# Shaping a nanobody against a DUF1826 protein

The target is a DUF1826 domain-containing protein from Sphingomonas: MGCAGGGLMKLLDRPIEVKPSIARSGDDPAHLAAIYDHEVALTLWSRPNPVTVPREDLDGLVGFNVTCSIGEVRHTINIALSGATARSWHVPLLADIVDLSHRFAALMEIDDVSIRLEAISGNACWKFHSDYVRARLLTTYVGPGTEWALQGENGLDDVHRIPTGHVGIFKGREWTPDGLLLHRSPPIAGTGDVRLLLVID

The starting binder is a nanobody, numbered sequentially along its chain: EVQLVESGGGLVQAGGSLRLSCVASGIIISRNIMAWYRQPPGNERDWVATIRRRGGAAADSVKGRFTVSRDNAKNTLYLQMNSLEPEDTATYYCWDDYNKIWGQGTLVTVSS

Backbone model:
Amino acid sequence: MGCAGGGLMKLLDRPIEVKPSIARSGDDPAHLAAIYDHEVALTLWSRPNPVTVPREDLDGLVGFNVTCSIGEVRHTINIALSGATARSWHVPLLADIVDLSHRFAALMEIDDVSIRLEAISGNACWKFHSDYVRARLLTTYVGPGTEWALQGENGLDDVHRIPTGHVGIFKGREWTPDGLLLHRSPPIAGTGDVRLLLVID
Amino acid sequence: EVQLVESGGGLVQAGGSLRLSCVASGIIISRNIMAWYRQPPGNERDWVATIRRRGGAAADSVKGRFTVSRDNAKNTLYLQMNSLEPEDTATYYCWDDYNKIWGQGTLVTVSS
């Protein structure tokens, strides 16, 4: 007889073997739509990194934080990038941000997006958390990718990492208030590494 | 009492089409995220398609062949299934994501 308790008494009626897929991965961007499966908290798009930043440009990385309508994304991001020294890698960066913003907005059925590009060299946001949004898209162009883990009954399970350049969409607390899948920026302070992180919500 | 009741299942030959219905009572589904899942014999329940306020999204395995829609006047969710394959054989379930309730299911059998 299994353990007593509300959930465990009901577990006697459940199959012992379940095929859970809380994180779904695929190599086609259409795979991101699996975020609408109620059992999924994270969808991953495995892709080549569209941006290569030369080493000499790493010291001058500058971020931005904008909110705009989806029809104004290209213009808004182009202005934000124009405030820094022009770089050849800004072209594929702009293209990717526009593409990801349109994909996210269409998938979430929203008309406005918030777009952040962050240059990170410290341990900010190193604690595992979930966000107070409906969903959030993340991709890392430079440096180690976002880490994620499941909150189990006895603490976090194994830590996983989204490979650099890959795209992840996380459900946030507005969609899944229980927040079992958590994520963080990997701690890189003192390593000499820098991260360039895109966040869309 | 809140219920989702699926209908329209049956036997169909490969390449054929079928439309499933899910009638909601006791709730209004017009603005809810609603979905179809399917459970092949001896397997777990898989996501098929979801309808949101502005449109639908579908699993890769059925994209282009299955379309989810709803008729708000009839408080009914639909799944249009075209180009059916034997692998589509399953019990199909309606899901209301807002109220977290399942329908009872309707069996679809696709013969080769």

All structures and binding effects described here are computed predictions, not measurements.

## CDR2 and the acidic patch

The binder's CDR2 residues Arg54 and Gly55 hydrogen-bond through their backbones to target Glu109, and Arg54 forms a salt bridge with target Asp111. Could Arg54Asn with Gly55Asp boost binding?

No, predicted binding falls, so the starting design remains the template, the best design so far. The backbone bonds survive, but the bridge to Asp111 goes, as does one from binder Arg52 to Glu109. A more negative loop probably suits this acidic patch poorly.

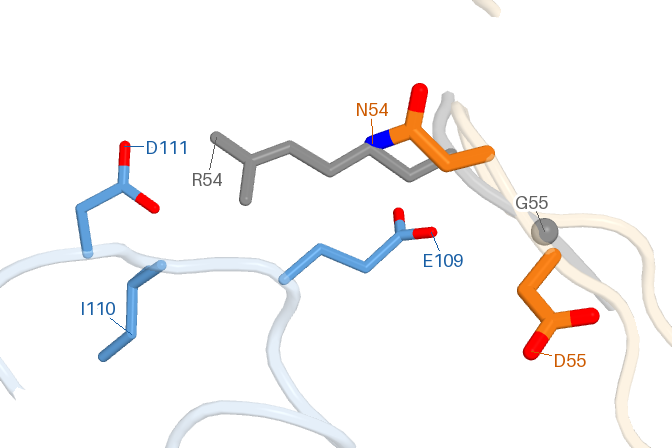
Arg54Asn and Gly55Asp, with old side chains gray, new ones orange, and target Glu109, Ile110 and Asp111 blue. Throughout, dashed lines are the polar contacts of just the one model drawn; a bond that most other predictions lack is treated as absent in the text.

Thr50, also in CDR2, rests against target Tyr36. Does Thr50Ser, together with Arg54Val at the acidic patch, tend to improve or spoil binding?

It is predicted to spoil it badly. The mutant cannot be placed reliably on the target, so its contacts are unknown. Losing threonine's methyl group and losing arginine's charge may both contribute.

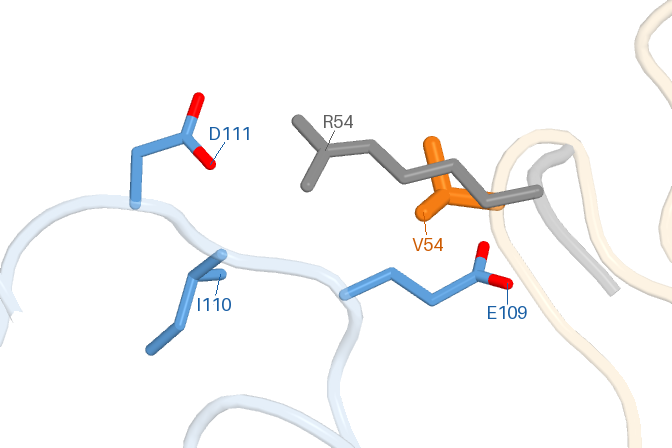
Arg54Val, overlaid on the template's pose, with target Glu109, Ile110 and Asp111.

Asp97 in CDR3 only grazes target His38 and Trp175. How should a mutant combining Asp97Ser with Arg54Asn rank against the template?

Far below it in predicted binding, with no dependable bound structure. Asparagine cannot form Arg54's salt bridge, though the loss of Asp97 may matter too.

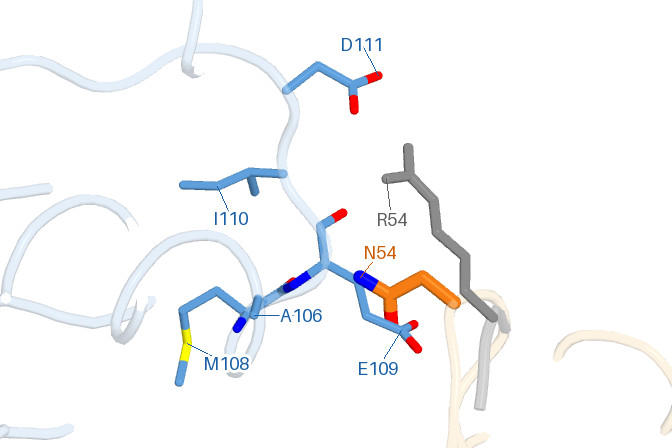
Arg54Asn, overlaid on the template's pose, with target Ala106, Met108, Glu109, Ile110 and Asp111.

Like Arg54, binder Arg53 holds target Glu109 through its backbone. Could Arg53Ile with Arg54Phe strengthen binding?

No, computed binding drops sharply, and the mutant's placement is uncertain. Two hydrophobic side chains are plausibly poor replacements for positive charges beside the target's carboxylates.

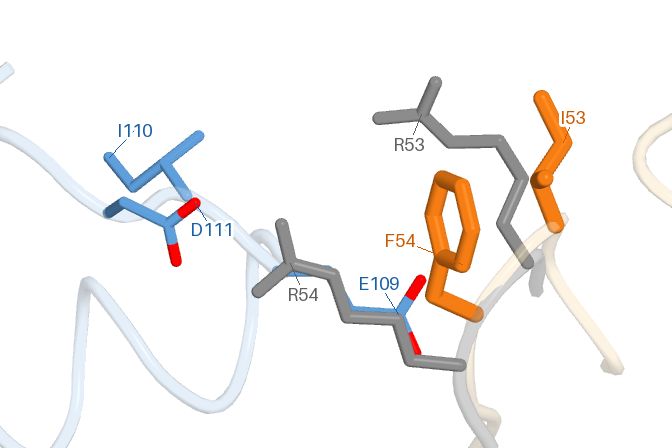
Arg53Ile and Arg54Phe, overlaid on the template's pose, with target Glu109, Ile110 and Asp111.

Binder Arg52 lies against target Tyr36, pairs with Glu109 and hydrogen-bonds to the backbone of target Ala106 and Leu107. Does Arg52Ser, along with Gly55Ser beside Glu109, help or harm binding?

The pair is expected to harm it. No trustworthy complex emerges, but serine is probably too short to reach all of arginine's partners.

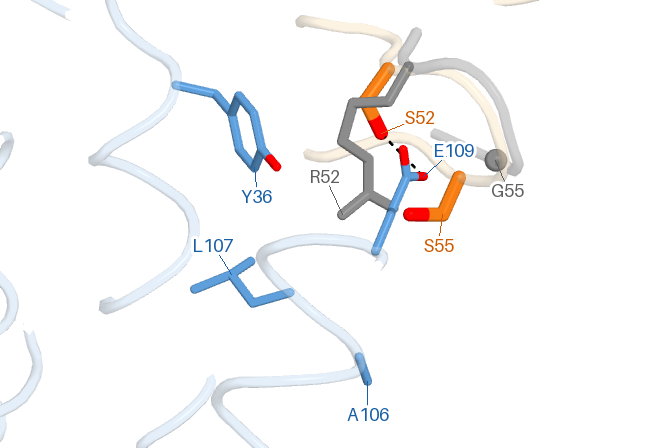
Arg52Ser and Gly55Ser with target Tyr36, Ala106, Leu107 and Glu109.

Arg31 in CDR1 has no lasting target contact, and binder Gly55 offers only its backbone to target Glu109. Where should Arg31Ser with Gly55Tyr rank?

Above the template in predicted binding, and both substitutions are carried forward. Tyr55 keeps the backbone bond and also packs against Glu109. Binder Ile33 gains contact with target Trp175, and Thr50 bonds to the backbone of target Tyr36. Binder Arg52 trades its bond to target Leu107 for one to the Met108 backbone and lets go of Glu109. Better packing may outweigh the lost salt bridge, though neither substitution can be credited alone.

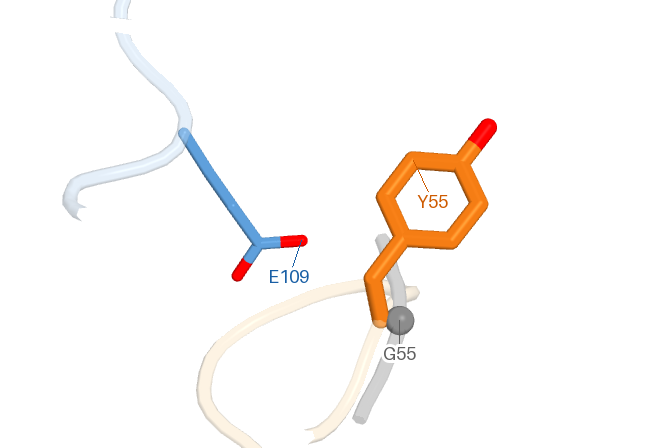
Gly55Tyr with target Glu109.

## Around target Tyr36, His38 and Glu109

In the new template, Arg53 touches target Glu109 as well as bonding to it, and Trp95 in CDR3 leans on target His38. Could Arg53Lys with Trp95Gln boost binding?

No, modelled binding is much weaker, with no clear docking position. Lysine preserves the charge, which casts suspicion on the lost tryptophan ring without proving its role.

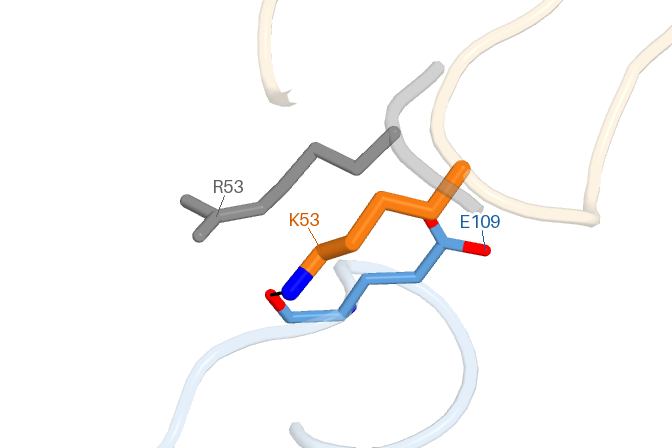
Arg53Lys with target Glu109.

Binder Thr50 now both touches and hydrogen-bonds to target Tyr36, while Asp97 hydrogen-bonds to target Trp175. Do Thr50Tyr and Asp97His tend to improve or spoil binding?

They spoil it severely in the prediction, leaving the contacts unresolved. A ring at position 50 may crowd Tyr36, and histidine may not reproduce aspartate's bond.

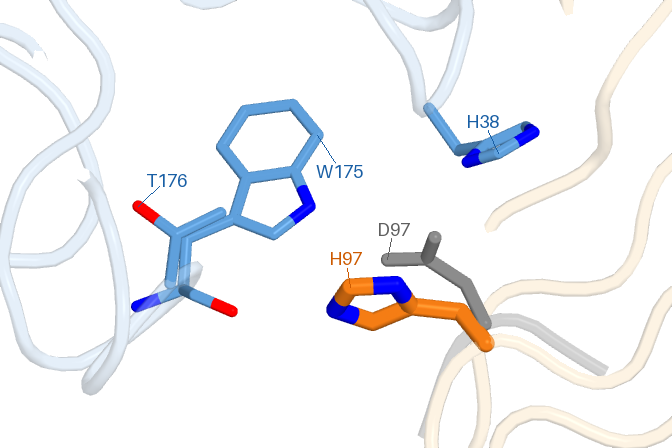
Asp97His, overlaid on the template's pose, with target His38, Trp175 and Thr176.

How should Thr50Met with Arg53Ser rank, given that the old residues contact target Tyr36 and Glu109 respectively?

Far below the template in computed binding. No reliable structure shows why, but methionine is longer than threonine and lacks its hydroxyl, while serine removes a positive charge near Glu109.

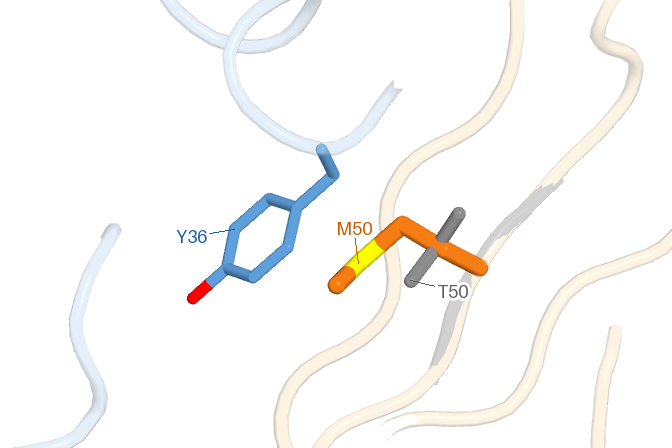
Thr50Met, overlaid on the template's pose, with target Tyr36.

The template's Arg53 and Arg54 both use backbone atoms to hydrogen-bond to target Glu109. Could Arg53Ala with Arg54Ser tighten binding?

No, a large loss is predicted, and the binder finds no convincing position. Although the backbone atoms remain, the arginines may supply electrostatic attraction or help shape the loop.

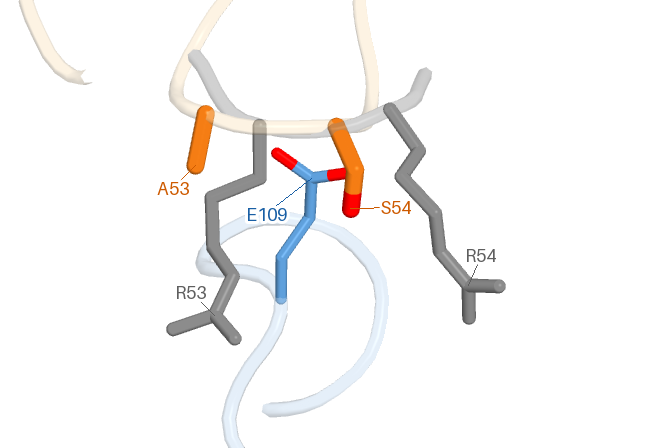
Arg53Ala and Arg54Ser, overlaid on the template's pose, with target Glu109.

Binder Arg52 touches target Tyr36 and bonds to the Met108 backbone, close to the like charge of target Arg134. Asp97 bonds to target Trp175. Does Arg52Phe with Asp97Tyr help or hurt?

It is expected to hurt binding greatly, and the bound arrangement is uncertain. Any relief of repulsion is perhaps outweighed by added bulk and lost hydrogen bonds.

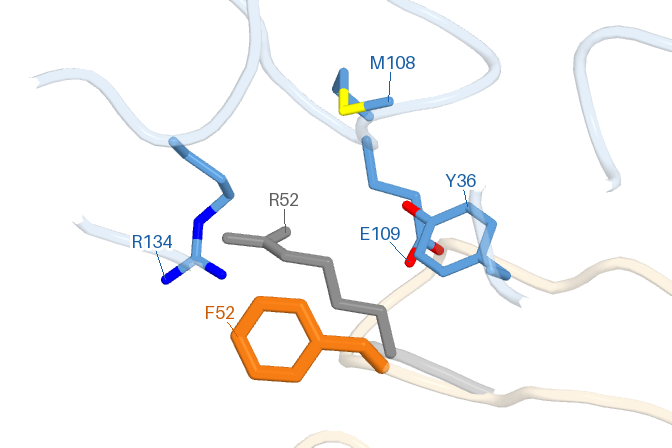
Arg52Phe, overlaid on the template's pose, with target Tyr36, Met108, Glu109 and Arg134.

## Along the CDR2 loop

Neither Gly56 nor Ala58 in CDR2 keeps up a contact with the target. How should Gly56Arg with Ala58Pro rank against the template?

Above it in predicted binding, so this mutant becomes the template. The new residues make no stable contact either, so direct contacts do not explain the gain. Nearby, Arg52 regains its salt bridge to target Glu109 and Tyr55 reaches target Tyr36, while Arg53 loses its backbone bond. Proline may stiffen the loop, or the extra positive charge may help.

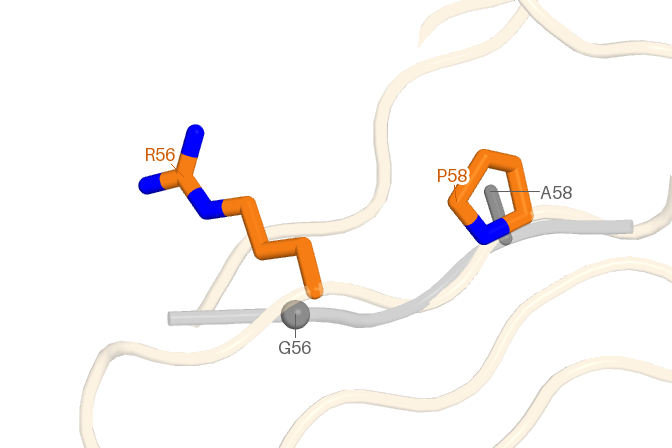
Gly56Arg and Ala58Pro, with no target residue close enough to be drawn.

Binder Arg52 now contacts target Tyr36, Met108, Glu109 and Arg134, while Tyr55 covers target Tyr36, Ala106, Leu107 and Glu109. Could Arg52Pro with Tyr55Asn boost binding?

No, predicted binding falls steeply, without a credible complex. Both replacements are probably too small to span these partners, and proline may also distort the backbone.

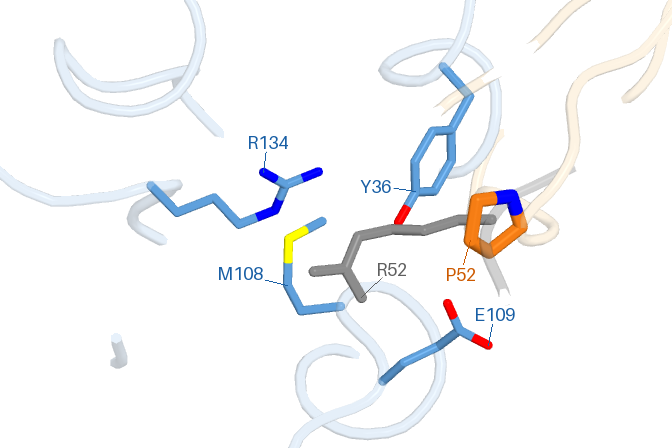
Arg52Pro, overlaid on the template's pose, with target Tyr36, Met108, Glu109 and Arg134.

## Where CDR1 and CDR2 meet target Tyr36

Ile33 in CDR1 sits against target Tyr36 and Trp175, and binder Thr50 also holds Tyr36. Do Ile33Leu and Thr50Trp tend to improve or spoil binding?

They are predicted to spoil it badly. The new contacts cannot be assigned, but tryptophan may well overfill the space that threonine occupies.

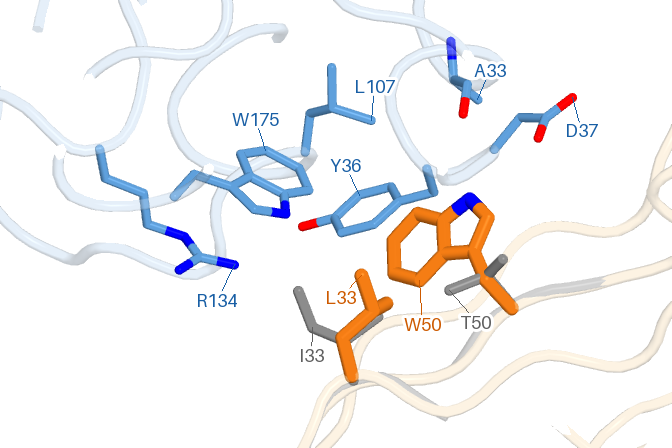
Ile33Leu and Thr50Trp, overlaid on the template's pose, with target Ala33, Tyr36, Asp37, Leu107, Arg134 and Trp175.

Binder Tyr55 stretches from target Tyr36 to Glu109, while Arg56 has no regular partner on the target. Where should Tyr55Gly with Arg56Thr rank?

Far below the template in modelled binding. Gly55 keeps only the backbone bond to Glu109. Binder Ile33 leaves target Trp175, Thr50 loses its hydrogen bond, and Arg52 shifts its bond from target Met108 back to Leu107. Renewed contacts from Arg53 and Arg54 to Glu109 do not compensate. This largely reverses the changes that accompany Tyr55's arrival, suggesting that its ring helps seat the binder, although Arg56's charge is lost too.

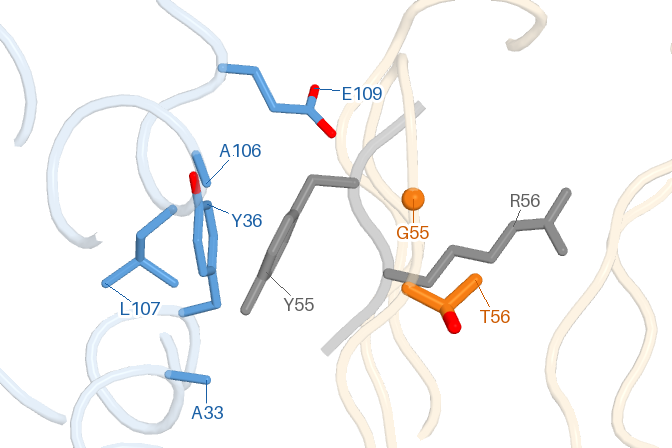
Tyr55Gly and Arg56Thr with target Ala33, Tyr36, Ala106, Leu107 and Glu109.

Binder Ile33 touches target Tyr36 and Trp175, and Arg52 makes polar links to target Met108 and Glu109. Could Ile33Pro with Arg52Leu strengthen binding?

No, computed binding is far weaker. Pro33 has no lasting contact, and Leu52 touches Tyr36 and Glu109 without bonding to either. Arg53 recovers its backbone bond, but Tyr36 loses packing from binder Trp47 and Tyr55, along with its bond to Thr50. The whole cluster around Tyr36 appears to loosen.

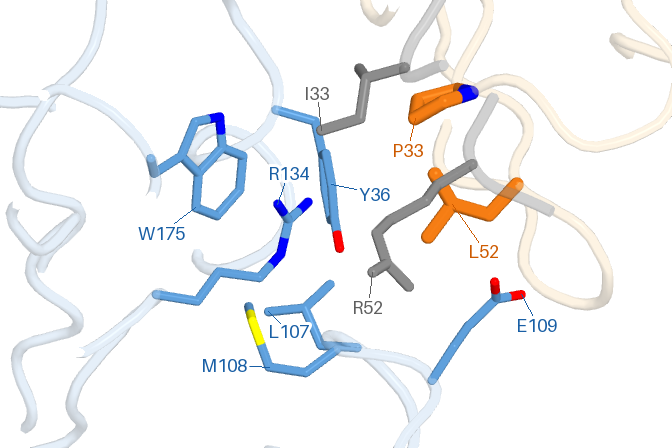
Ile33Pro and Arg52Leu with target Tyr36, Leu107, Met108, Glu109, Arg134 and Trp175.

Do Ile33Leu and Thr50Ser, which replace two residues resting on target Tyr36, improve or spoil binding?

They are expected to spoil it. Leu33 still touches target Tyr36 and Trp175, and Ser50 touches Tyr36 but loses the hydrogen bond despite having a hydroxyl. Binder Arg52 stops packing against target Glu109, though binder Tyr37 and Arg53 each gain a contact. The beta-branched shapes of isoleucine and threonine may give the more exact fit.

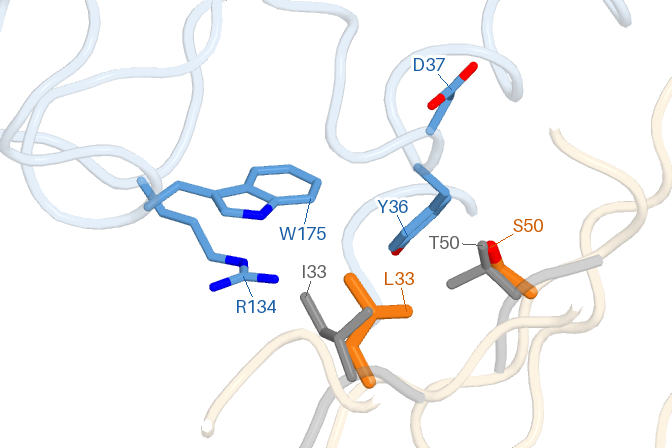
Ile33Leu and Thr50Ser with target Tyr36, Asp37, Arg134 and Trp175.

Binder Thr50 bonds to target Tyr36, and Arg52 to target Met108 and Glu109. How should Thr50Ala with Arg52Leu rank?

Below the template in predicted binding. Ala50 still touches Tyr36 and Leu52 touches Glu109, but their polar links are gone. Binder Ala57 loses contact with Tyr36, while Arg53 regains its backbone bond. Nonpolar contact alone seems an incomplete replacement here.

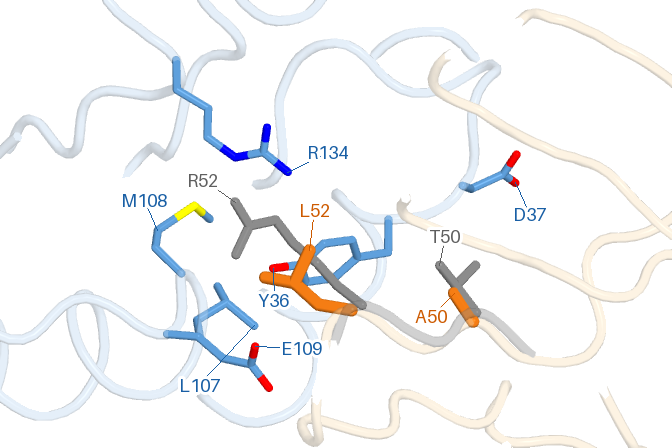
Thr50Ala and Arg52Leu with target Tyr36, Asp37, Leu107, Met108, Glu109 and Arg134.

## The whole interface

The best design carries Arg31Ser, Gly55Tyr, Gly56Arg and Ala58Pro. Its predicted binding is far better than the starting design's, and its interface is modelled with moderate confidence.

Its sequence is: EVQLVESGGGLVQAGGSLRLSCVASGIIISSNIMAWYRQPPGNERDWVATIRRRYRAPADSVKGRFTVSRDNAKNTLYLQMNSLEPEDTATYYCWDDYNKIWGQGTLVTVSS

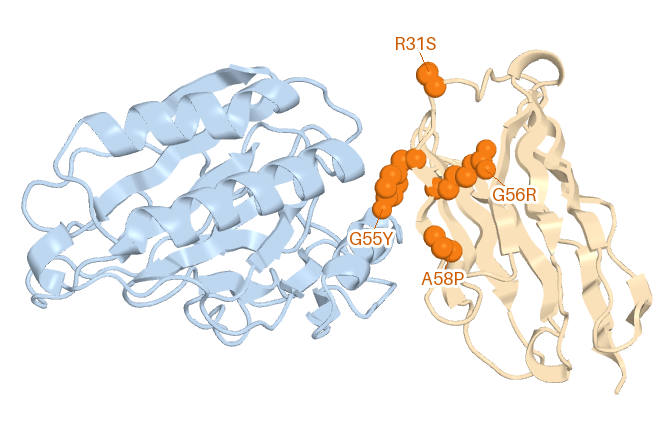
The final complex, with the target pale blue, the binder pale orange and side chains that differ from the start as orange spheres.

The predictions favor a binder that surrounds target Tyr36 and holds target Glu109. They prefer branched, hydrophobic Ile33, small, hydrogen-bonding Thr50, long, positive Arg52 and aromatic Tyr55, with the CDR2 backbone bonding to Glu109. Ser31, Arg56 and Pro58 accompany the gains without steady target contacts. Because the substitutions come in pairs, these individual preferences are inferences.

In CDR3, the favored design keeps aromatic Trp95 on target His38 and Asp97 as a hydrogen-bond partner for target Trp175. Its framework contacts remain untested: Tyr37, Trp47 and Trp102 meet the target stretch from Ala34 to His38, and Asp60 bonds to target His31.

The predictions argue against bulky side chains at position 50, replacing Arg52, removing the ring at position 55, and stripping positive charge from CDR2 beside the target's acidic patch.